# Shaping a nanobody against a nucleotidyltransferase-like protein

How does a binder cover greasy side chains while satisfying the charges beside them? That is the problem at this largely helical site on a nucleotidyltransferase-like protein from Thermomonosporaceae, where leucines and aromatic rings lie among acids and arginines.

Target: MLASGVTPAFGTDGHLPCGRYRVDMEAAYDLLVGADRFKSSATRPHLWRNLTIYLLVFDDLEREYAGILGGCSIIHNLWIGGSFVSTKNEPDDIDLTVFTDAEAIDALKNKPGSGWIKDAFNRDKIQVRYGLDPHQVNYVAVPRVFRPTDMTLRERDYFRDRGRFDDWWQRTHPPGTVDKQAPTVESCVPARGYLEVTL

Starting nanobody: QVQLVESGGGLVQPGGSLRLSCAASRSIYDFYPMGWYRQAPGKERESVASHRPYGSAKYADSVKGRFTISRDNAKNTVYLQMNSLKPEDTAVYYCTTRVFGSRGESWGQGTQVTVSS

Modelled complex:
């Protein structure tokens, strides 16, 4: 677990050390956009702007339905990975996992404007409009000690999906491999870190 | 470490104009919504205007057509141009921004606007 307020640094391989690094939006901006190493990047500020616009649509829904939501957020947190979390100067997009609160989504079902929640995860449309590649994980709190046989279906899906993306964001291609090469034993081991961004 | 500094308030006659400024301490706030609220003596704070990053502005009905919010990203500053001022515009005006990483809005100290003969 990262210490609060400590931002990780890129290694000489251009990646963060393996692991998940918890930061807020300001620290993520400082590492990924505002850092001197990226001062010549055209794409990084543009993609960051689009990320904030994307998040504001969720924020607008949260404010409109605050009474129903009891002040809770629709988004629990983000994971940001891929080439945006590297020293690549001009990444094409931001790869992210968006942890949506399953109970909040249930509460907003059929409310005016809630169609955004579905639209927000239409990856082709969102990539064209915003340059984002969002993956949804329905977050469920599990405030108990449990065994695998005690999990509800929703809890099981949450842990499965969380585990899948925790693994995926730590993968990279070995040097000398081609894009779109199928995963191998070598490419499935952790090779880089990614960010958990609190909002 | 969000710092917002309002300026430009003062005393003005009805029908007059003022321009309020709000300087933010960092350029990261160019990516955040910024807005203006006001609070008259004995009343609740009310939203006056808001400006989304690279987007449109929203205004309270009581100020539409008279007030204009704008941004200067090179200066990390947002402005509220107030025209055709009325006595009911008398209030302390506060600049605010939403900072996703802090779960809340950050507020300036406020600047007094008084519209009186």
């Amino acid at each position: 677990m990262l210490a609060s307020g400590v931002t990780p640094a890129f290694g000489t391989d251009g990646h963060l050390p393996c692991g998940r690094y918890r930061v807020d939006m300001e620290a993520a901006y400082d590492l990924l956009v505002g850092a001197d190493r990226f001062k010549s990047s055209a794409t990084r500020p543009h993609l960051w702007r689009n990320l904030t616009i994307y998040l504001l649509v969720f924020d607008d829904l949260e404010r409109e339905y605050a009474g129903i939501l009891g002040g809770c957020s629709i988004i629990h947190n983000l994971w940001i990975g891929g080439s945006f979390v590297s020293t690549k100067n001009e990444p094409d997009d931001i790869d992210l996992t968006v942890f949506t609160d399953a109970e909040a989504i249930d509460a907003l079902k059929n409310k005016p404007g809630s169609g955004w929640i579905k639209d927000a995860f239409n990856r082709d449309k969102i990539q064209v409009r915003y340059g984002l590649d969002p993956h949804q994980v329905n977050y469920v709190a599990v405030p108990r000690v449990f065994r695998p046989t005690d999990m509800t279906l929703r809890e099981r899906d949450y842990f499965r999906d969380r585990g899948r993306f925790d693994d995926w964001w730590q993968r990279t291609h070995p040097p000398g491999t081609v894009d779109k090469q199928a995963p191998t034993v070598e490419s499935c081991v952790p090779a880089r870190g990614y960010l958990e961004v609190t909002l | 470490q969000v710092q917002l500094v309002e300026s430009g308030g003062g005393l003005v006659q009805p029908g007059g104009s003022l321009r309020l400024s709000c300087a933010a301490s960092r350029s990261i706030y160019d990516f955040y919504p910024m807005g203006w609220y006001r609070q008259a003596p004995g009343k609740e704070r009310e939203s006056v205007a808001s400006h989304r990053p690279y987007g449109s502005a929203k205004y309270a009905d009581s100020v539409k057509g008279r007030f204009t919010i704008s941004r200067d990203n090179a200066k990390n500053t947002v402005y509220l141009q107030m025209n055709s001022l009325k006595p009911e515009d008398t209030a302390v005006y506060y600049c605010t921004t939403r900072v996703f990483g802090s779960r809340g809005e950050s507020w300036g100290q406020g600047t007094q606007v008084t519209v009186s003969s």

All structures and outcomes here are a model's predictions, plausible but never measured. Numbering runs sequentially along each chain rather than following an antibody scheme. Each candidate is compared with the parent sequence, the best design so far.

## G55R

Binder G55, in CDR2, makes no lasting target contact. What does an arginine do here?

Result: Predicted affinity is lower. The model finds no reliable binding position, so contacts cannot explain the drop.

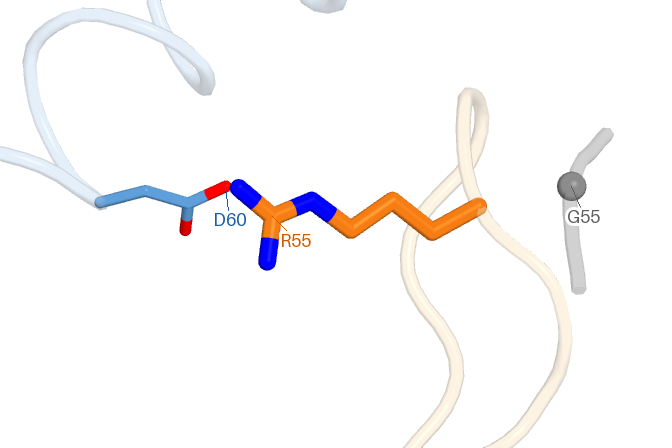
G55R laid onto the parent's pose near target D60, with the old side chain gray, the new one orange and target residues blue. Each close-up shows one of several predicted models, with close polar atoms joined by dashes; the discussion ignores those that don't recur across predictions.

## G101L

In CDR3, binder G101 only grazes target L199. How does leucine compare?

Result: Computed binding is essentially unchanged, and the parent stays. L101 rests against target E62, a charged partner that probably offers little hydrophobic reward.

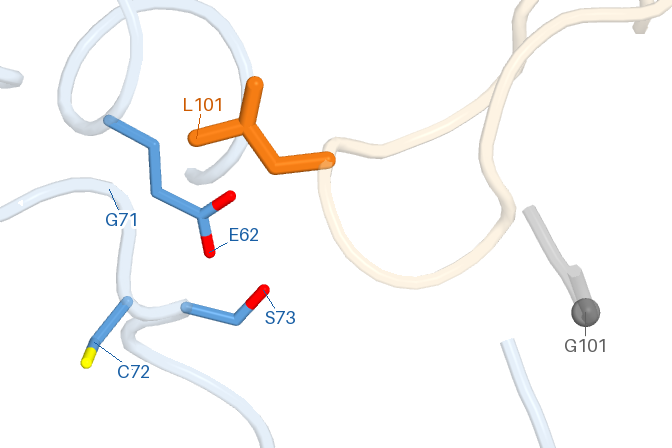
G101L near target E62 and S73, with the old binder laid onto the new pose.

## Y29R and G101R

Binder Y29, in CDR1, brushes target E26, as G101 does L199. What happens with arginine at both?

Result: This is a poorer predicted binder. Its placement is uncertain, and neither swap can be singled out.

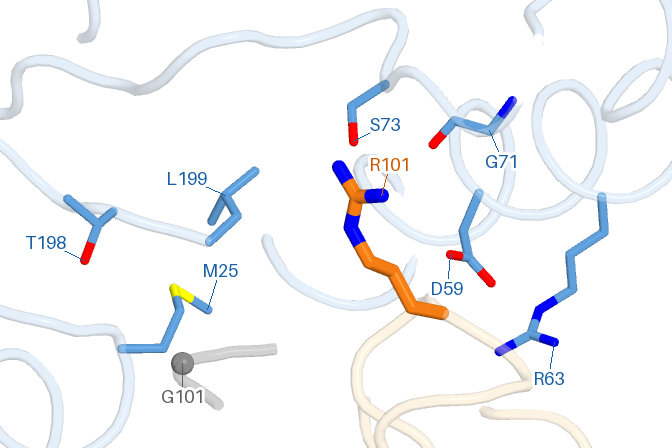
G101R laid onto the parent's pose, near target D59, R63 and L199.

## I28F and E105R

Binder I28 lies against target E26 and Y29, while binder E105 forms a salt bridge with target R63. What follows from a larger side chain and a reversed charge?

Result: The pair is computed to be unfavorable, with no dependable pose. R105 could repel R63, though the phenylalanine may also contribute.

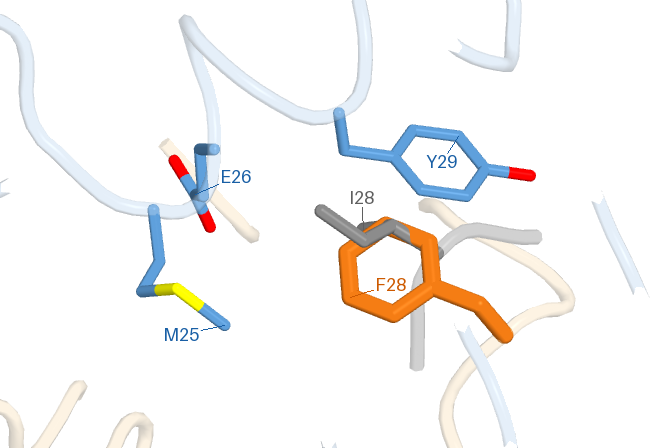
I28F beside target M25, E26 and Y29.

## P53R

Binder P53, in CDR2, sits just within reach of target L56. Does arginine suit this spot?

Result: Computed binding goes down. No convincing complex emerges; perhaps a charge is a poor neighbor for leucine, or the loop needs proline's rigidity.

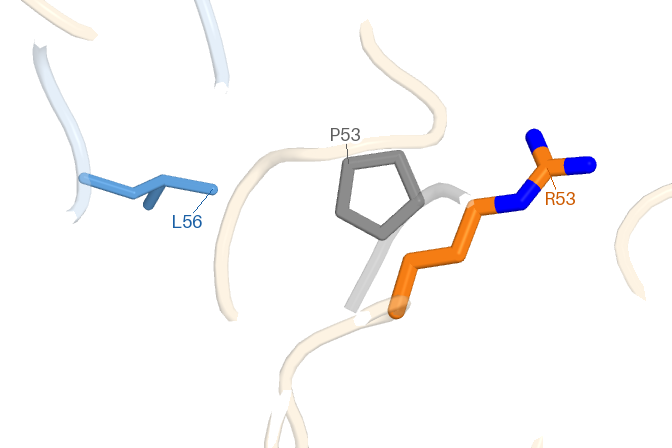
P53R beside target L56.

## F31M and F100V

Binder F31 contacts target Y29, W48 and R49, and binder F100 covers target M25, T52 and L56. How do methionine and valine compare with these rings?

Result: The candidate is inferior by the score and lacks a trustworthy pose. Lost packing is plausible, but the swaps cannot be separated.

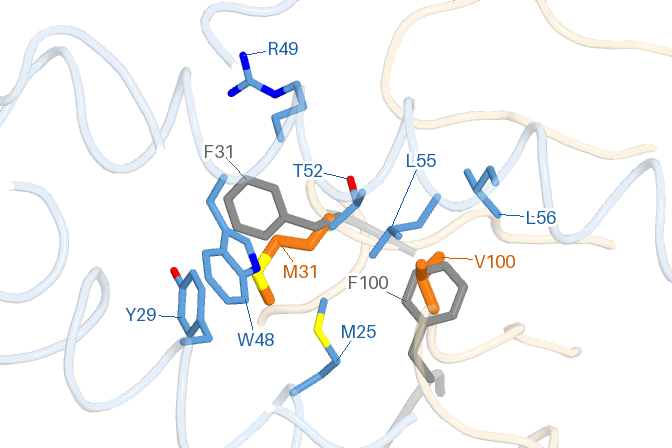
F31M and F100V among target M25, Y29, W48 and L56.

## F100P and G101L

Binder F100 still covers target M25, T52 and L56, with G101 at the edge of L199. What do proline and leucine do together?

Result: Predicted affinity is much higher, and this becomes the parent sequence. The binder shifts: P100 meets target M25, L55 and L56, and L101 reaches M25, I75, L78 and V197. Binder Y32 gains a hydrogen bond to target W48, while binder R26 loses its salt bridge to target E26.

G101L alone made little difference, so the gain needs F100P, either by itself or in partnership. Proline may shape the loop so that leucine finds nonpolar company.

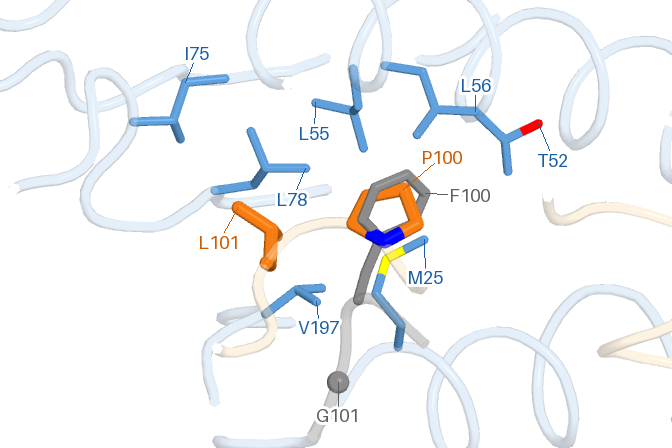
F100P and G101L among target M25, L55, L56, I75, L78 and V197.

## P100L and L101Q

Binder P100 and L101 now share that nonpolar patch, from target L56 to V197. What if they become leucine and glutamine?

Result: Computed binding falls sharply, and no pose is reliable. A looser loop, a polar amide against the patch, or both could be responsible.

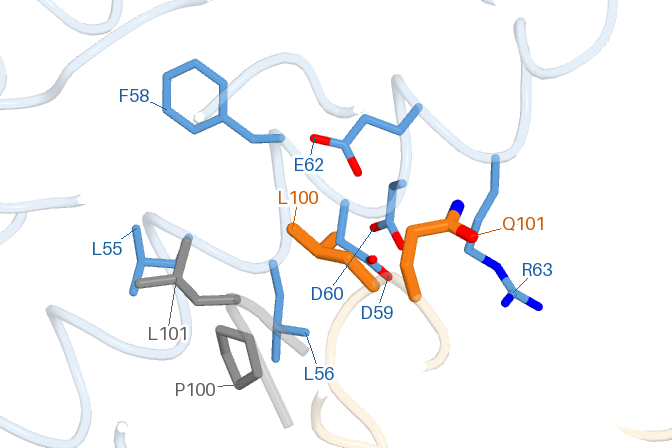
P100L and L101Q laid onto the parent's pose, near target L55, L56, F58 and D59.

## P33I

Binder P33, in CDR1, leans on target L56. What changes with isoleucine?

Result: This is a better predicted binder, and the swap is kept. I33 still touches L56, but the pose moves. Binder Y29 now contacts target E26 and Y29 and hydrogen-bonds to target D30, while binder S27, F31 and Y32 each give up a contact. The benefit may come from reseating CDR1.

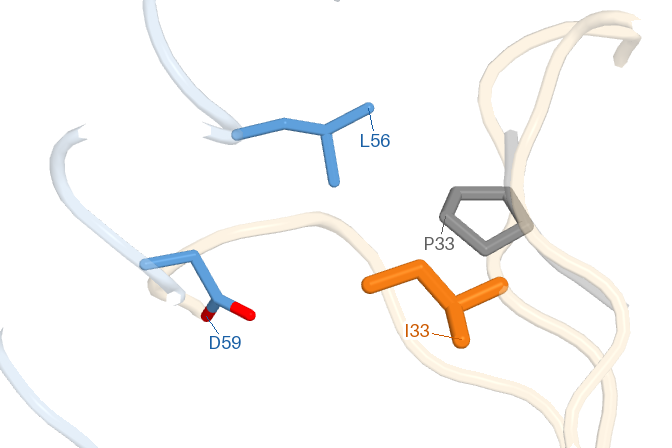
P33I near target L56 and D59.

## R52K and G55R

Binder R52 touches target L56 and pairs with D60, while G55 has no steady partner. How do lysine and arginine fare?

Result: Computed binding goes up, and both swaps carry forward. K52 keeps L56 and bridges both target D59 and D60, and R55 also pairs with D60. Binder R26 regains target E26, and binder Y54 picks up target I53.

Two positive charges plausibly suit the adjacent acids. G55R alone was unfavorable earlier, so its effect seems to depend on the lysine or the shifted pose.

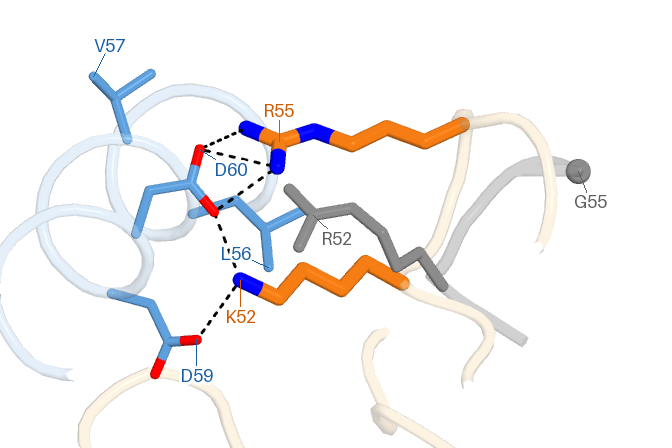
R52K and G55R facing target L56, D59 and D60.

## P53Y and R103Y

Binder P53 now rests on target T52 and L56, and binder R103 hydrogen-bonds to the backbone of target H76. What do two tyrosines bring?

Result: The candidate is far inferior by the score. Y53 scarcely reaches L56, Y103 lies against target S73 without the backbone bond, and the R26 salt bridge disappears. Any of these losses could matter.

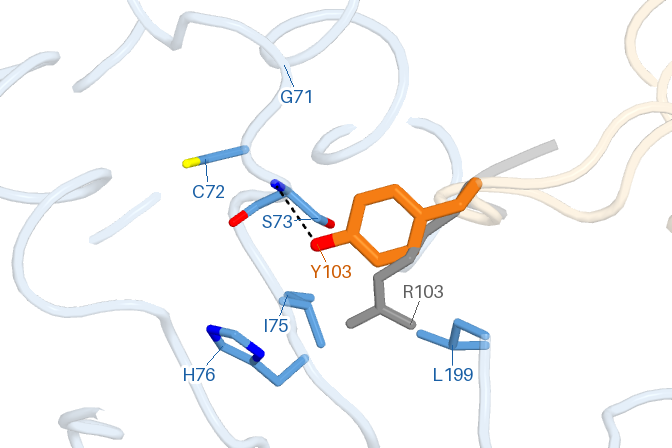
R103Y near target S73, I75 and H76.

## Y54I

Binder Y54 spans target R49, T52 and I53. How does isoleucine serve?

Result: Predicted affinity is lower. I54 retains R49 and I53 but misses T52, suggesting that the broad ring covers this helix better.

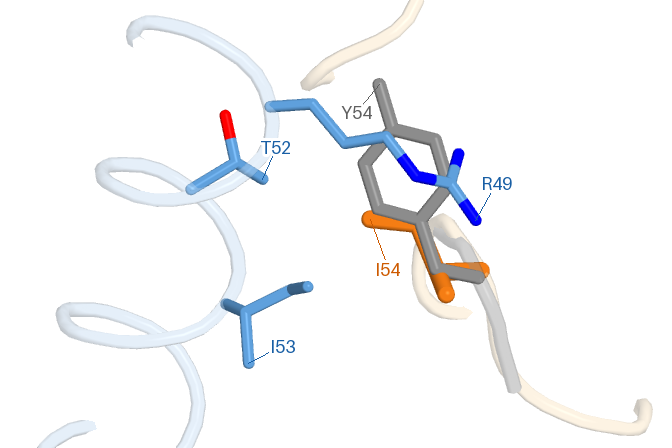
Y54I against target R49, T52 and I53.

## Y29P and Y32H

Binder Y29 contacts target E26, Y29 and D30, hydrogen-bonding to the last. Binder Y32 touches and hydrogen-bonds to E26. What happens with proline and histidine?

Result: The swaps are computed to be unfavorable. H32 preserves both interactions, whereas P29 keeps only target Y29. Binder R26 gains a bridge to D30, but it and F31 lose packing against E26. Position 29 is the likelier cause, though it is not tested alone.

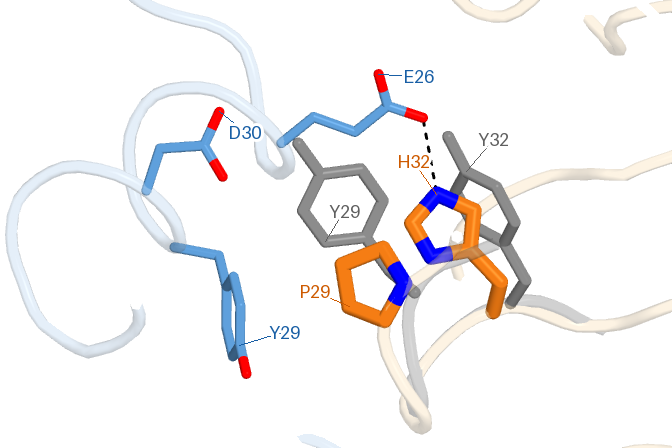
Y29P and Y32H beside target E26, Y29 and D30.

## R55G and P100V

Binder R55 pairs with target D60, and P100 sits on target L56. What is the effect of glycine and valine?

Result: Computed binding goes down. V100 touches more of the target (L55, L56 and D59), but G55 has no partner and binder K52 loses D59. Weaker charge pairing or the loss of proline's constraint may outweigh the added packing.

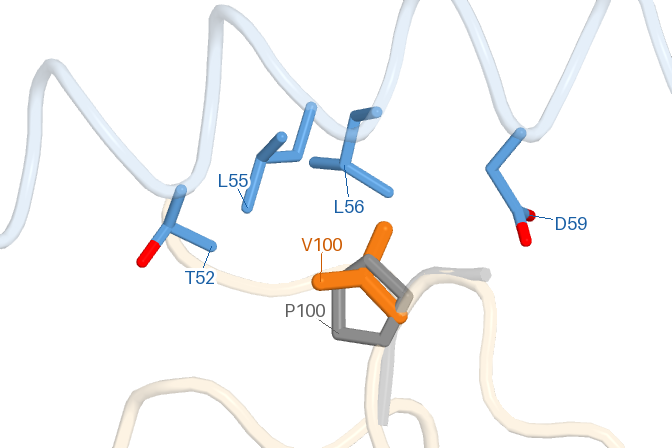
P100V near target L55, L56 and D59.

## Y29T and Y54T

Binder Y29 engages target E26, Y29 and D30, and binder Y54 covers R49, T52 and I53. Can threonine stand in for both?

Result: This is a poorer predicted binder. T29 holds only target Y29, T54 misses T52, and binder F31 loses target M25 and E26. New salt bridges, from binder R26 to target D30 and binder D30 to target R49, apparently do not compensate. Threonine keeps a hydroxyl but lacks tyrosine's reach.

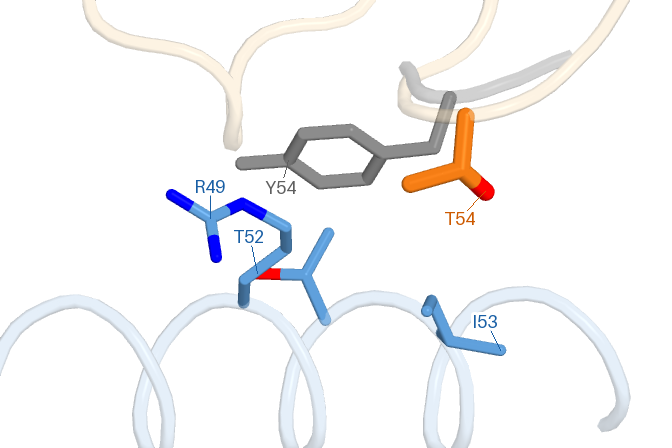
Y54T against target R49, T52 and I53.

## What this target wants from a binder

The best design carries P33I, R52K, G55R, F100P and G101L. Its predicted affinity is far higher than the start's, and its interface is modelled with confidence.

Final nanobody: QVQLVESGGGLVQPGGSLRLSCAASRSIYDFYIMGWYRQAPGKERESVASHKPYRSAKYADSVKGRFTISRDNAKNTVYLQMNSLKPEDTAVYYCTTRVPLSRGESWGQGTQVTVSS

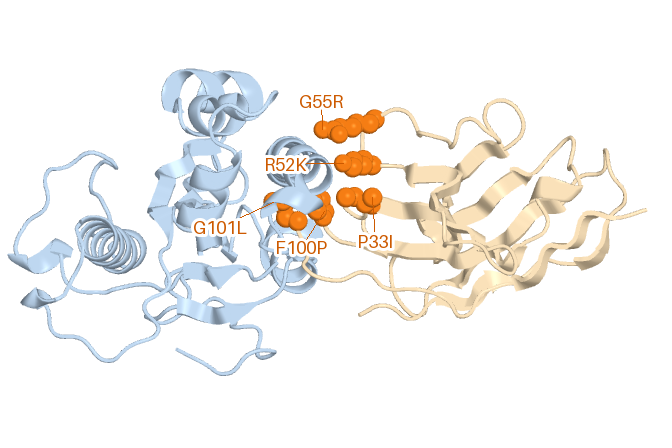
The final complex, with the target pale blue, the binder pale orange and side chains changed from the start as orange spheres.

The predictions favor a nonpolar center, with binder I33, P53 and P100 around target L56. Beside P100 they favor leucine at 101, which ends up against target L55, F58, I75 and L199 and makes a backbone hydrogen bond to D59.

Aromatic rings suit the flanks: binder Y29 and Y32 hydrogen-bond to target D30 and E26, binder F31 spreads from M25 to W48, and binder Y54 covers R49, T52 and I53. Charges are best matched, with binder K52, R55 and R98 at target D59 and D60, binder R26 at target E26, and binder E105 at target R63. Binder R103 holds the target's H76 backbone.

The predictions argue against shrinking the tyrosines at 29 and 54, putting bulky residues at 53, or disturbing the proline and leucine pair in CDR3, although much of this evidence comes from paired swaps. They also discourage adding arginine simply because acids are nearby, since its value appears to depend on its neighbors and the pose.